# Shaping a nanobody against a ParB/Sulfiredoxin domain-containing protein

The target sequence, possibly one domain of this ParB/Sulfiredoxin domain-containing protein: MGKTYSVDALLDLTRNTPVVDFDLKRVTWMIDDDYDVKRMRAADISVPIIVTQLPTGEWVTLDGYHRVIKAAWQEKRKTIPAKIVTPQMLKTL

Our starting nanobody: DVQLVESGGGLVQAGGSLRLSCAASGFTFSKSYMYWGRQAPGKGREWVSGINTDGTLTAYASSVKGRFTISRDNAKNTLYLQMNNLKPEDTALYYCVKLVLEYDPDGRLVNWYDYWGQGTQVTVSS

Predicted complex (target, then binder):
């Protein structure tokens, strides 16, 4: 599944989606060891990430990769603000 | 070509244990995220457990947490799933999966795909 989503499309799709506290452990197992440290340090973790739970059950970060890394490893948080989109919502893009 | 060959499935009584193995070749195993998936009869595919490249970070579906343990041996290019306290609901074809995620510099997912093995059957009798 090699789907690309534009920033504008994701932001528009999620403009009315509630912000929830999201458990970072659902996605931290998928972080690269060689992530861009400068981008991570510059990330604003108050901005909600966008995630989806696939029909198979795993969680995927659609937007906010560096915010996940910063929140989990630098700030040692257990949760981060997130907007959850469903796979059905993604099919509209 | 990515090759993933699962083994270790079989028939086991409820409460029993099995250890699944997945032999990987055709890619740099130690740089790849891996997971186990399963598909029960008449149902869709389900993610079971994932593991990062060096094995230090893992995640589990709530239905298996505390009973299953994912691990890897990067020297042997092998992924494992230790399954304890098996239940009839665990009956499924179990798949080894290589996960590829690609993010752009702004931290957005731009490519996502996975490669699935042939699977090994686990049958848990009550």
């Amino acid at each position: 599944m090699g789907k690309t989503y534009s920033v504008d499309a994701l932001l528009d799709l999620t403009r009315n989606t509630p912000v929830v506290d999201f458990d970072l452990k659902r996605v931290t197992w998928m972080i690269d060891d060689d992530y861009d440290v400068k981008r991570m340090r510059a990330a604003d973790i108050s901005v909600p990430i966008i995630v989806t739970q696939l029909p198979t059950g795993e969680w995927v970060t659609l937007d906010g990769y560096h915010r996940v890394i910063k929140a989990a490893w630098q700030e040692k948080r257990k949760t981060i603000p997130a907007k959850i989109v469903t796979p059905q919502m993604l099919k509209t893009l | 070509d990515v090759q993933l060959v699962e083994s270790g499935g079989g028939l086991v009584q409820a409460g029993g244990s099995l250890r699944l193995s997945c032999a990987a070749s055709g890619f740099t195993f130690s740089k790849s995220y891996m997971y186990w998936g399963r598909q029960a009869p008449g149902k869709g595919r389900e993610w079971v457990s994932g593991i990062n490249t060096d094995g230090t970070l893992t995640a589990y579906a709530s239905s298996v947490k505390g009973r299953f343990t994912i691990s890897r041996d990067n020297a042997k290019n092998t992924l494992y799933l230790q399954m304890n306290n098996l239940k009839p609901e665990d009956t499924a074809l179990y798949y080894c999966v290589k996960l590829v995620l690609e993010y752009d510099p702004d931290g957005r997912l731009v490519n996502w795909y996975d490669y699935w093995g042939q699977g090994t059957q686990v049958t848990v009798s009550s």

Residues are numbered sequentially along each chain, without an antibody numbering scheme. The structures and binding effects are all computed, and it would take experiments to confirm them.

The site has two main parts. The target's Trp29 and Met30 form a helical patch that meets side chains from all three binder CDRs. The long CDR3 also follows the target's strand from Thr61 to Asp63, reaching its Tyr65, Arg39 and N-terminus. Every mutation is in the binder, and each mutant is built on the current lead and compared with it.

## Around the target's Trp29

We begin with Thr53Ser in CDR2, plus Leu99Ile and Tyr103Arg in CDR3. The prediction is essentially unchanged, and we keep the starting design. Ile99 gives up most of leucine's packing against target Trp29 and Met30, and Ser53 loses a marginal contact with target Asp33. Arg103, however, still hydrogen-bonds to the target's Thr61 backbone and rests against its Tyr65. A new hydrogen bond from binder Tyr35 to target Glu58 may help offset the losses.

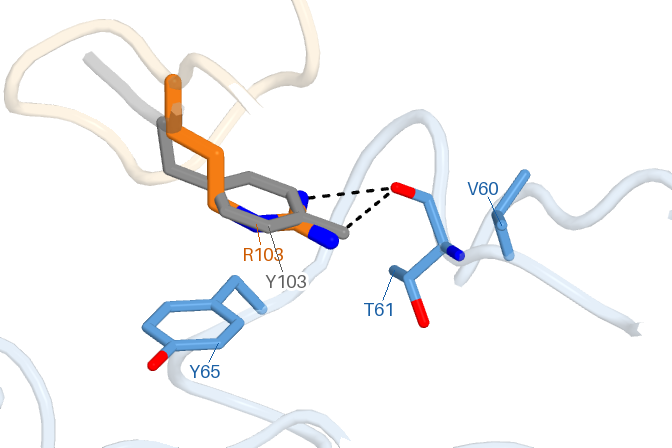
Tyr103Arg beside target Val60, Thr61 and Tyr65, with the old side chain gray, the new one orange and target residues blue. In every panel, a dashed line is a polar contact in that particular model; the description keeps to bonds found in a majority of the models.

Next, Gly50Val and Asn52Met in CDR2 join Leu99Phe. This mutant ranks far lower, with no reliable placement on the target. All three original residues border target Trp29, Gly50 only just touching it. Added bulk may crowd the indole ring, though we cannot single out one mutation.

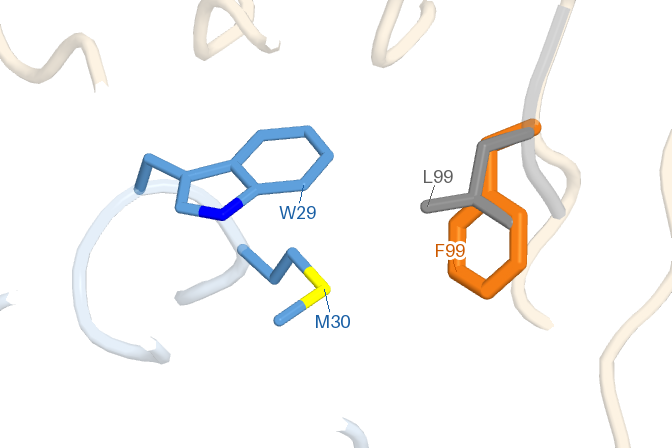
Leu99Phe, overlaid on the earlier pose, with target Trp29 and Met30.

Combining Tyr35Arg in CDR1 with Gly50His and Asn52Glu gives a large predicted loss. Tyr35 and Asn52 ordinarily lie against target Trp29, and charged groups may be costly to bury there. That remains an inference, since no dependable complex emerges.

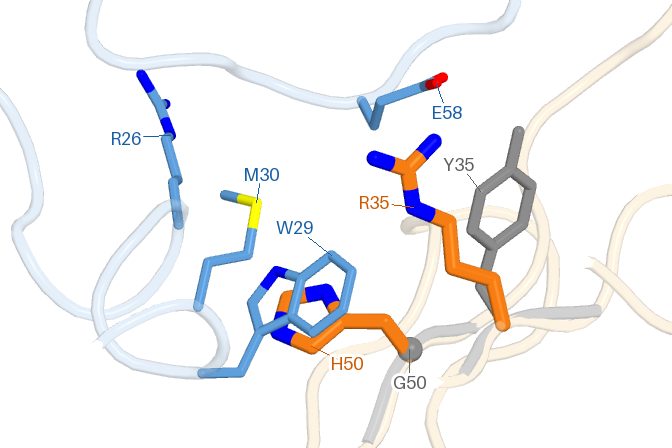
Tyr35Arg and Gly50His, overlaid on the earlier pose, with target Arg26, Trp29, Met30 and Glu58.

## The CDR3 tip and the CDR2 flank

Pro105Ser, at the tip of CDR3, comes out level in the prediction and is not retained. This position hydrogen-bonds to target Arg39 through its backbone, which serine can do too. Binder Tyr113 loses its packing with target Met1, at no evident cost.

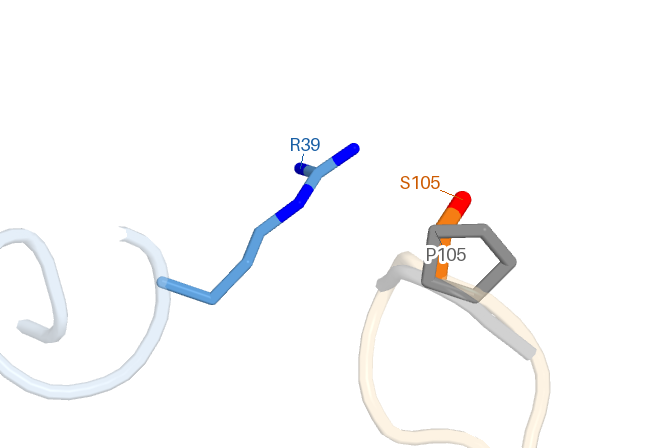
Pro105Ser beside target Arg39.

What about an aromatic ring there, Pro105Tyr? Again the calculation shows no clear preference, so proline stays. Packing against target Arg39 replaces the backbone hydrogen bond, suggesting a roughly even trade.

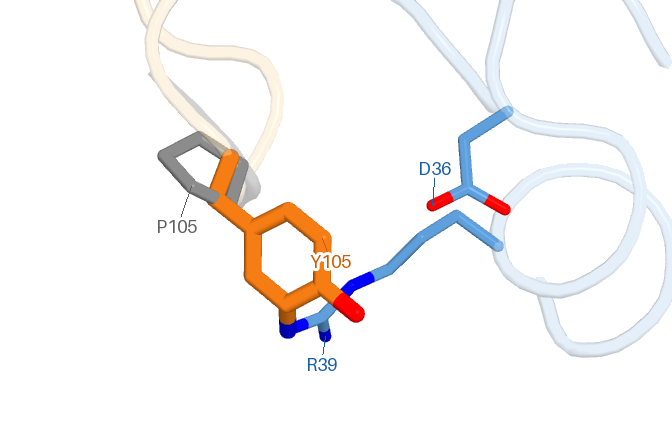
Pro105Tyr with target Asp36 and Arg39.

Over in CDR2, Ala59Phe is strongly disfavored by the calculation. Alanine's methyl group sits against target Trp29, whereas the phenylalanine mutant finds no convincing binding position. The likely explanation is that a phenyl ring has no room here.

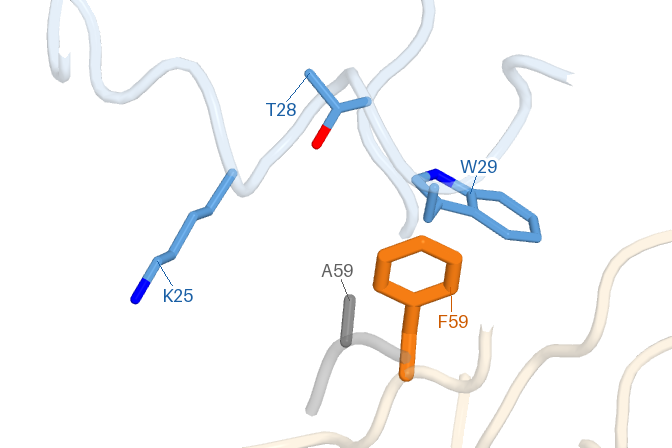
Ala59Phe with target Lys25, Thr28 and Trp29.

Back in CDR3, Tyr103Asn comes out behind in the prediction. Tyrosine hydrogen-bonds to the target's Thr61 backbone and packs against its Thr61 and Tyr65; asparagine merely brushes Tyr65. Since the long arginine preserves that bond, asparagine is probably too short, despite its polar amide.

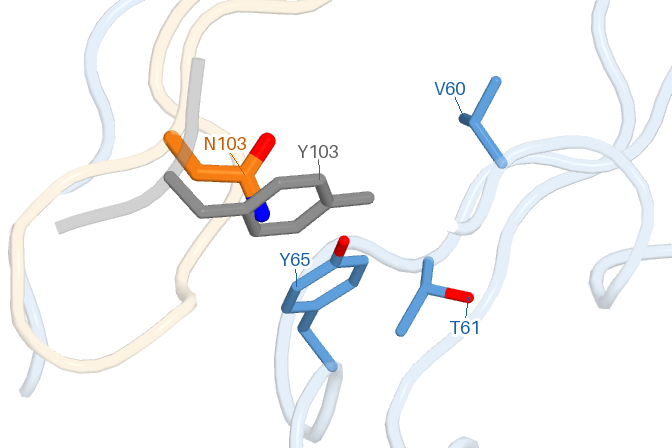
Tyr103Asn with target Val60, Thr61 and Tyr65.

Now take Leu57Ser, in CDR2. It is predicted to stabilize the complex and becomes the current lead. Leucine lies against target Trp29 and Trp73. Serine instead hydrogen-bonds to the target's Thr28 side chain and to the backbone of its Thr28 and Trp29. Binder Asn52 also gains a backbone-to-backbone bond with target Trp29, although binder Tyr33 loses its bond to the target's Ile31 backbone. A small hydroxyl-bearing residue seems to let CDR2 settle against the helix's polar groups. We carry Ser57 forward.

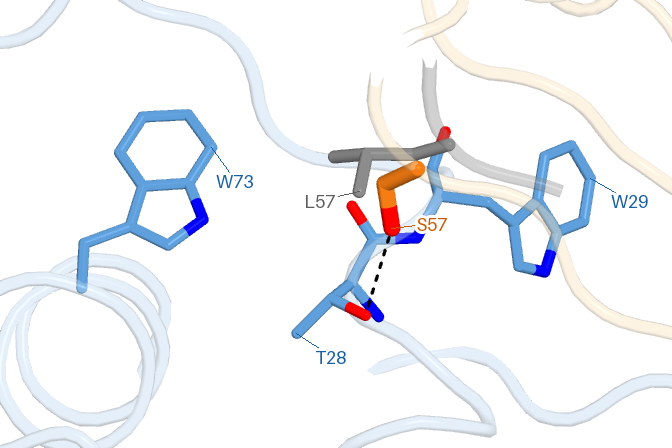
Leu57Ser with target Thr28, Trp29 and Trp73.

## The Met30 patch and the turn at Gly64

Here we combine Gly50Val with Leu101Phe and Val110Met in CDR3. The predicted loss is large, and the binder's placement becomes uncertain. In the current lead, Leu101 packs against target Met30, while Gly50 and Val110 graze target Trp29 and Thr4, respectively. Each replacement is bigger, so crowding is plausible, but we cannot locate it.

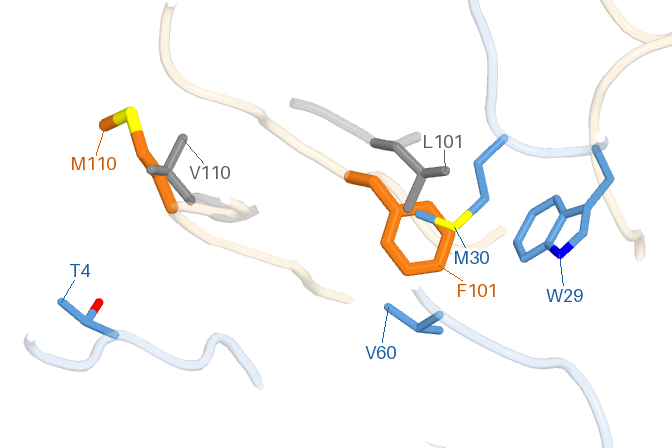
Leu101Phe and Val110Met with target Thr4, Trp29, Met30 and Val60.

Tyr33His, Gly50Trp and Gly107Tyr put a mutation in each CDR. Together they rank far lower, leaving no trustworthy complex to inspect. Tyr33 normally spans the target from Trp29 to Asp32, and Gly107 bonds, backbone to backbone, with target Gly64 and Tyr65. Replacing both glycines with large rings may prevent a close approach.

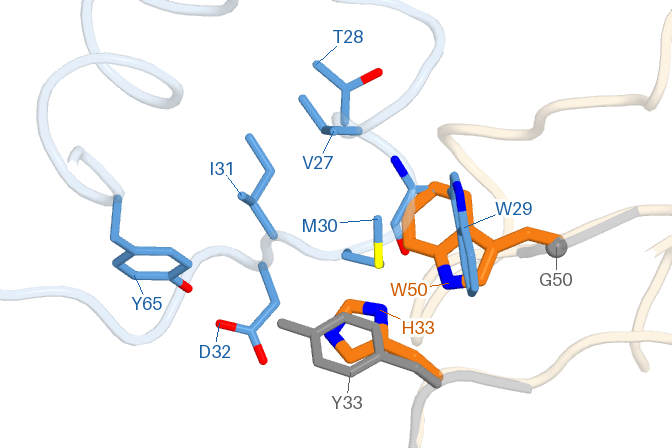
Tyr33His and Gly50Trp, overlaid on the earlier pose, with target Val27 through Asp32 and Tyr65.

Gly107Ser on its own is predicted to destabilize the complex severely. The backbone bonds to target Gly64 and Tyr65 disappear, and the binder shifts. Its Arg108 finds a salt bridge with target Asp8, but its Tyr35 and Tyr103 lose their packing with target Trp29 and Thr61, respectively. Even a small side chain appears unwelcome, perhaps because the loop needs glycine's compactness or its unusual backbone angles.

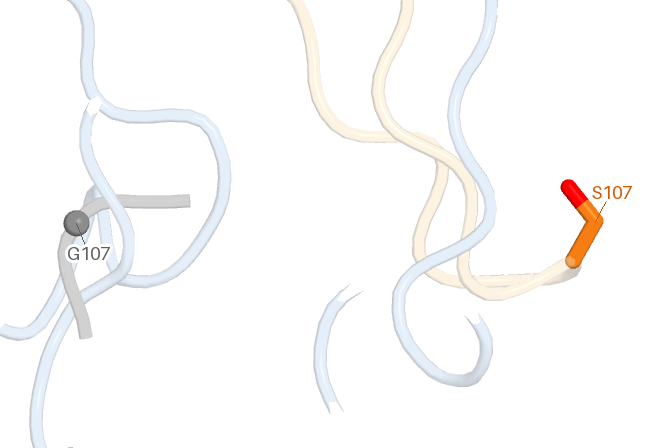
Gly107Ser, with the earlier binder overlaid on the new pose and no target residue near enough to draw.

Consider Asn52Val, Leu101Phe and Arg108Asn. This mutant falls far behind in the prediction and has no well-defined binding mode. Asparagine cannot reproduce Arg108's salt bridge to target Asp63, and the other mutations alter residues lying against target Trp29 and Met30. Either part of the interface could be responsible.

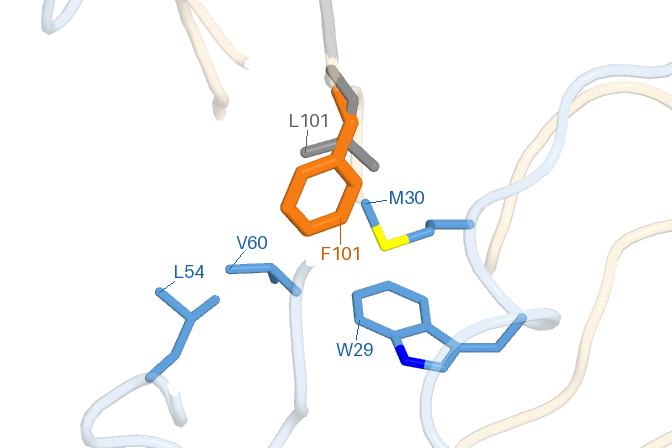
Leu101Phe with target Trp29, Met30, Leu54 and Val60.

## The target's strand and the CDR1 contacts

Tyr35Phe, Ile51Leu and Leu109Phe again involve all three CDRs, and the calculation strongly disfavors them. Phe109 packs against target Tyr5 and Leu62 but loses the backbone pairing with Leu62. Phe35 contacts target Glu58 in place of Trp29, while position 51 stays peripheral. Binder Tyr33 also loses some of its contacts. The new packing apparently cannot make up for these disruptions.

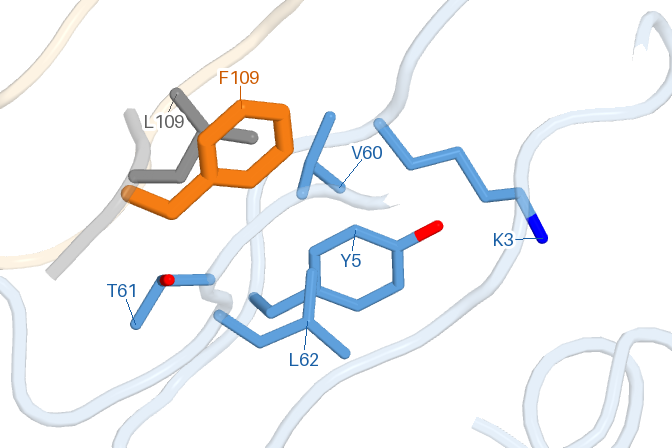
Leu109Phe with target Lys3, Tyr5, Val60, Thr61 and Leu62.

Within CDR3, Pro105Trp, Gly107Asn and Arg108Met produce a large predicted loss. Trp105 preserves the backbone bond to target Arg39. Asn107 lies against target Tyr65 and His66 without glycine's backbone bonds, and Met108 adds contact with target Leu10 but loses the salt bridge to target Asp63. Trading these polar interactions for packing seems a poor exchange, consistent with Gly107Ser.

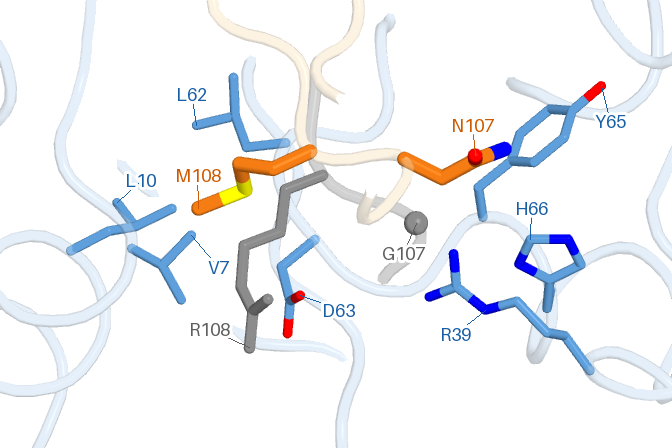
Arg108Met and Gly107Asn with target residues including Val7, Leu10, Asp63, Tyr65 and His66.

Another CDR3 mutant, with Tyr103Trp, Arg108Gly and Asn111Tyr, ranks far lower. Trp103 keeps the hydrogen bond to the target's Thr61 backbone but no longer packs against that residue, and position 111 remains marginal. Gly108 surrenders both the packing with target Val7 and the salt bridge to target Asp63. That is a plausible cause, although it is not isolated here.

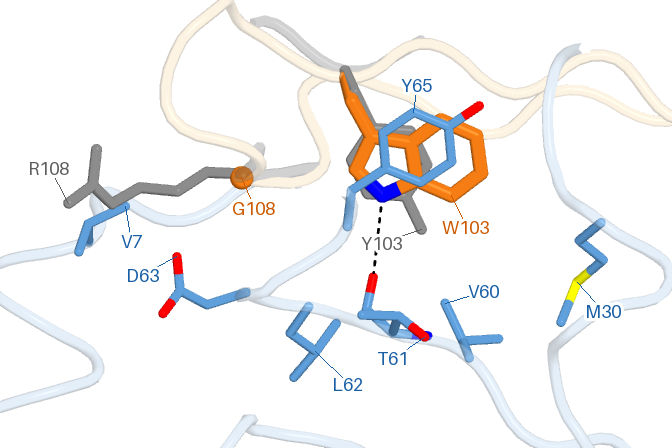
Tyr103Trp and Arg108Gly with target residues including Val7, Thr61, Asp63 and Tyr65.

Now Tyr33Val in CDR1 joins Val110Leu and Asn111Ser in CDR3. The mutant comes out ahead in the prediction and becomes the current lead. Val33 keeps the hydrophobic contact with target Trp29 and Met30 while giving up tyrosine's hydrogen bonds and its reach to target Ile31 and Asp32. The longer Leu110 packs against target Thr4, which valine only grazes, and Ser111 stays peripheral. Binder Thr53 gains a hydrogen bond to target Asp33. The new contacts may outweigh those lost, but the credit belongs to the mutations as a group.

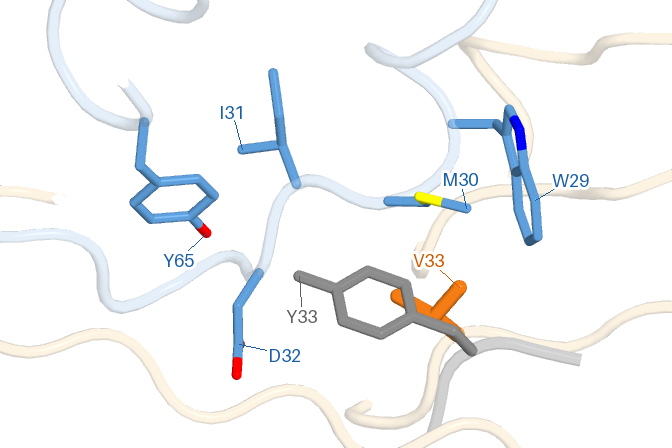
Tyr33Val with target Trp29, Met30, Ile31, Asp32 and Tyr65.

## The whole interface

The best design overall carries Tyr33Val, Leu57Ser, Val110Leu and Asn111Ser. It ranks far higher than the start, with a confidently predicted interface.

Its sequence is: DVQLVESGGGLVQAGGSLRLSCAASGFTFSKSVMYWGRQAPGKGREWVSGINTDGTSTAYASSVKGRFTISRDNAKNTLYLQMNNLKPEDTALYYCVKLVLEYDPDGRLLSWYDYWGQGTQVTVSS

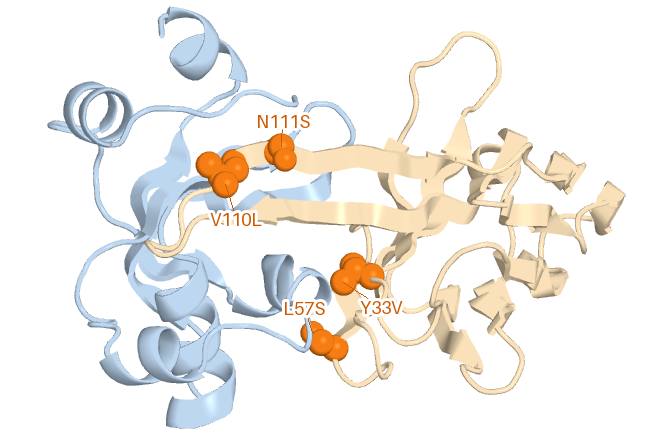
The final complex, with the target pale blue, the binder pale orange and side chains that differ from the start as orange spheres.

So what does this target want? Around its Trp29 and Met30, the predictions favor a close-fitting, largely hydrophobic surface built from binder Val33, Tyr35, Trp47, Ala59, Leu99 and Leu101. At the rim, the binder's small polar Asn52, Thr53 and Ser57 supply hydrogen bonds. Bulk at binder position 59 is disfavored, as is every mutant replacing Gly50, although that position never changes alone.

Along the target's strand and turn, the predictions favor backbone pairing through binder Gly107 and Leu109, and a side chain at 103, such as tyrosine, long enough to bond to target Thr61. Binder Asp106 pairs with target Arg39, Arg108 lies against target Val7 and Asp63, and Leu110 and Trp112 cover the target's N-terminal segment. Binder position 105 accepts both serine and tyrosine. The changes to avoid, by these calculations, are crowding the target's Trp29, shortening binder residue 103, replacing Gly107 and, on less direct evidence, removing Arg108.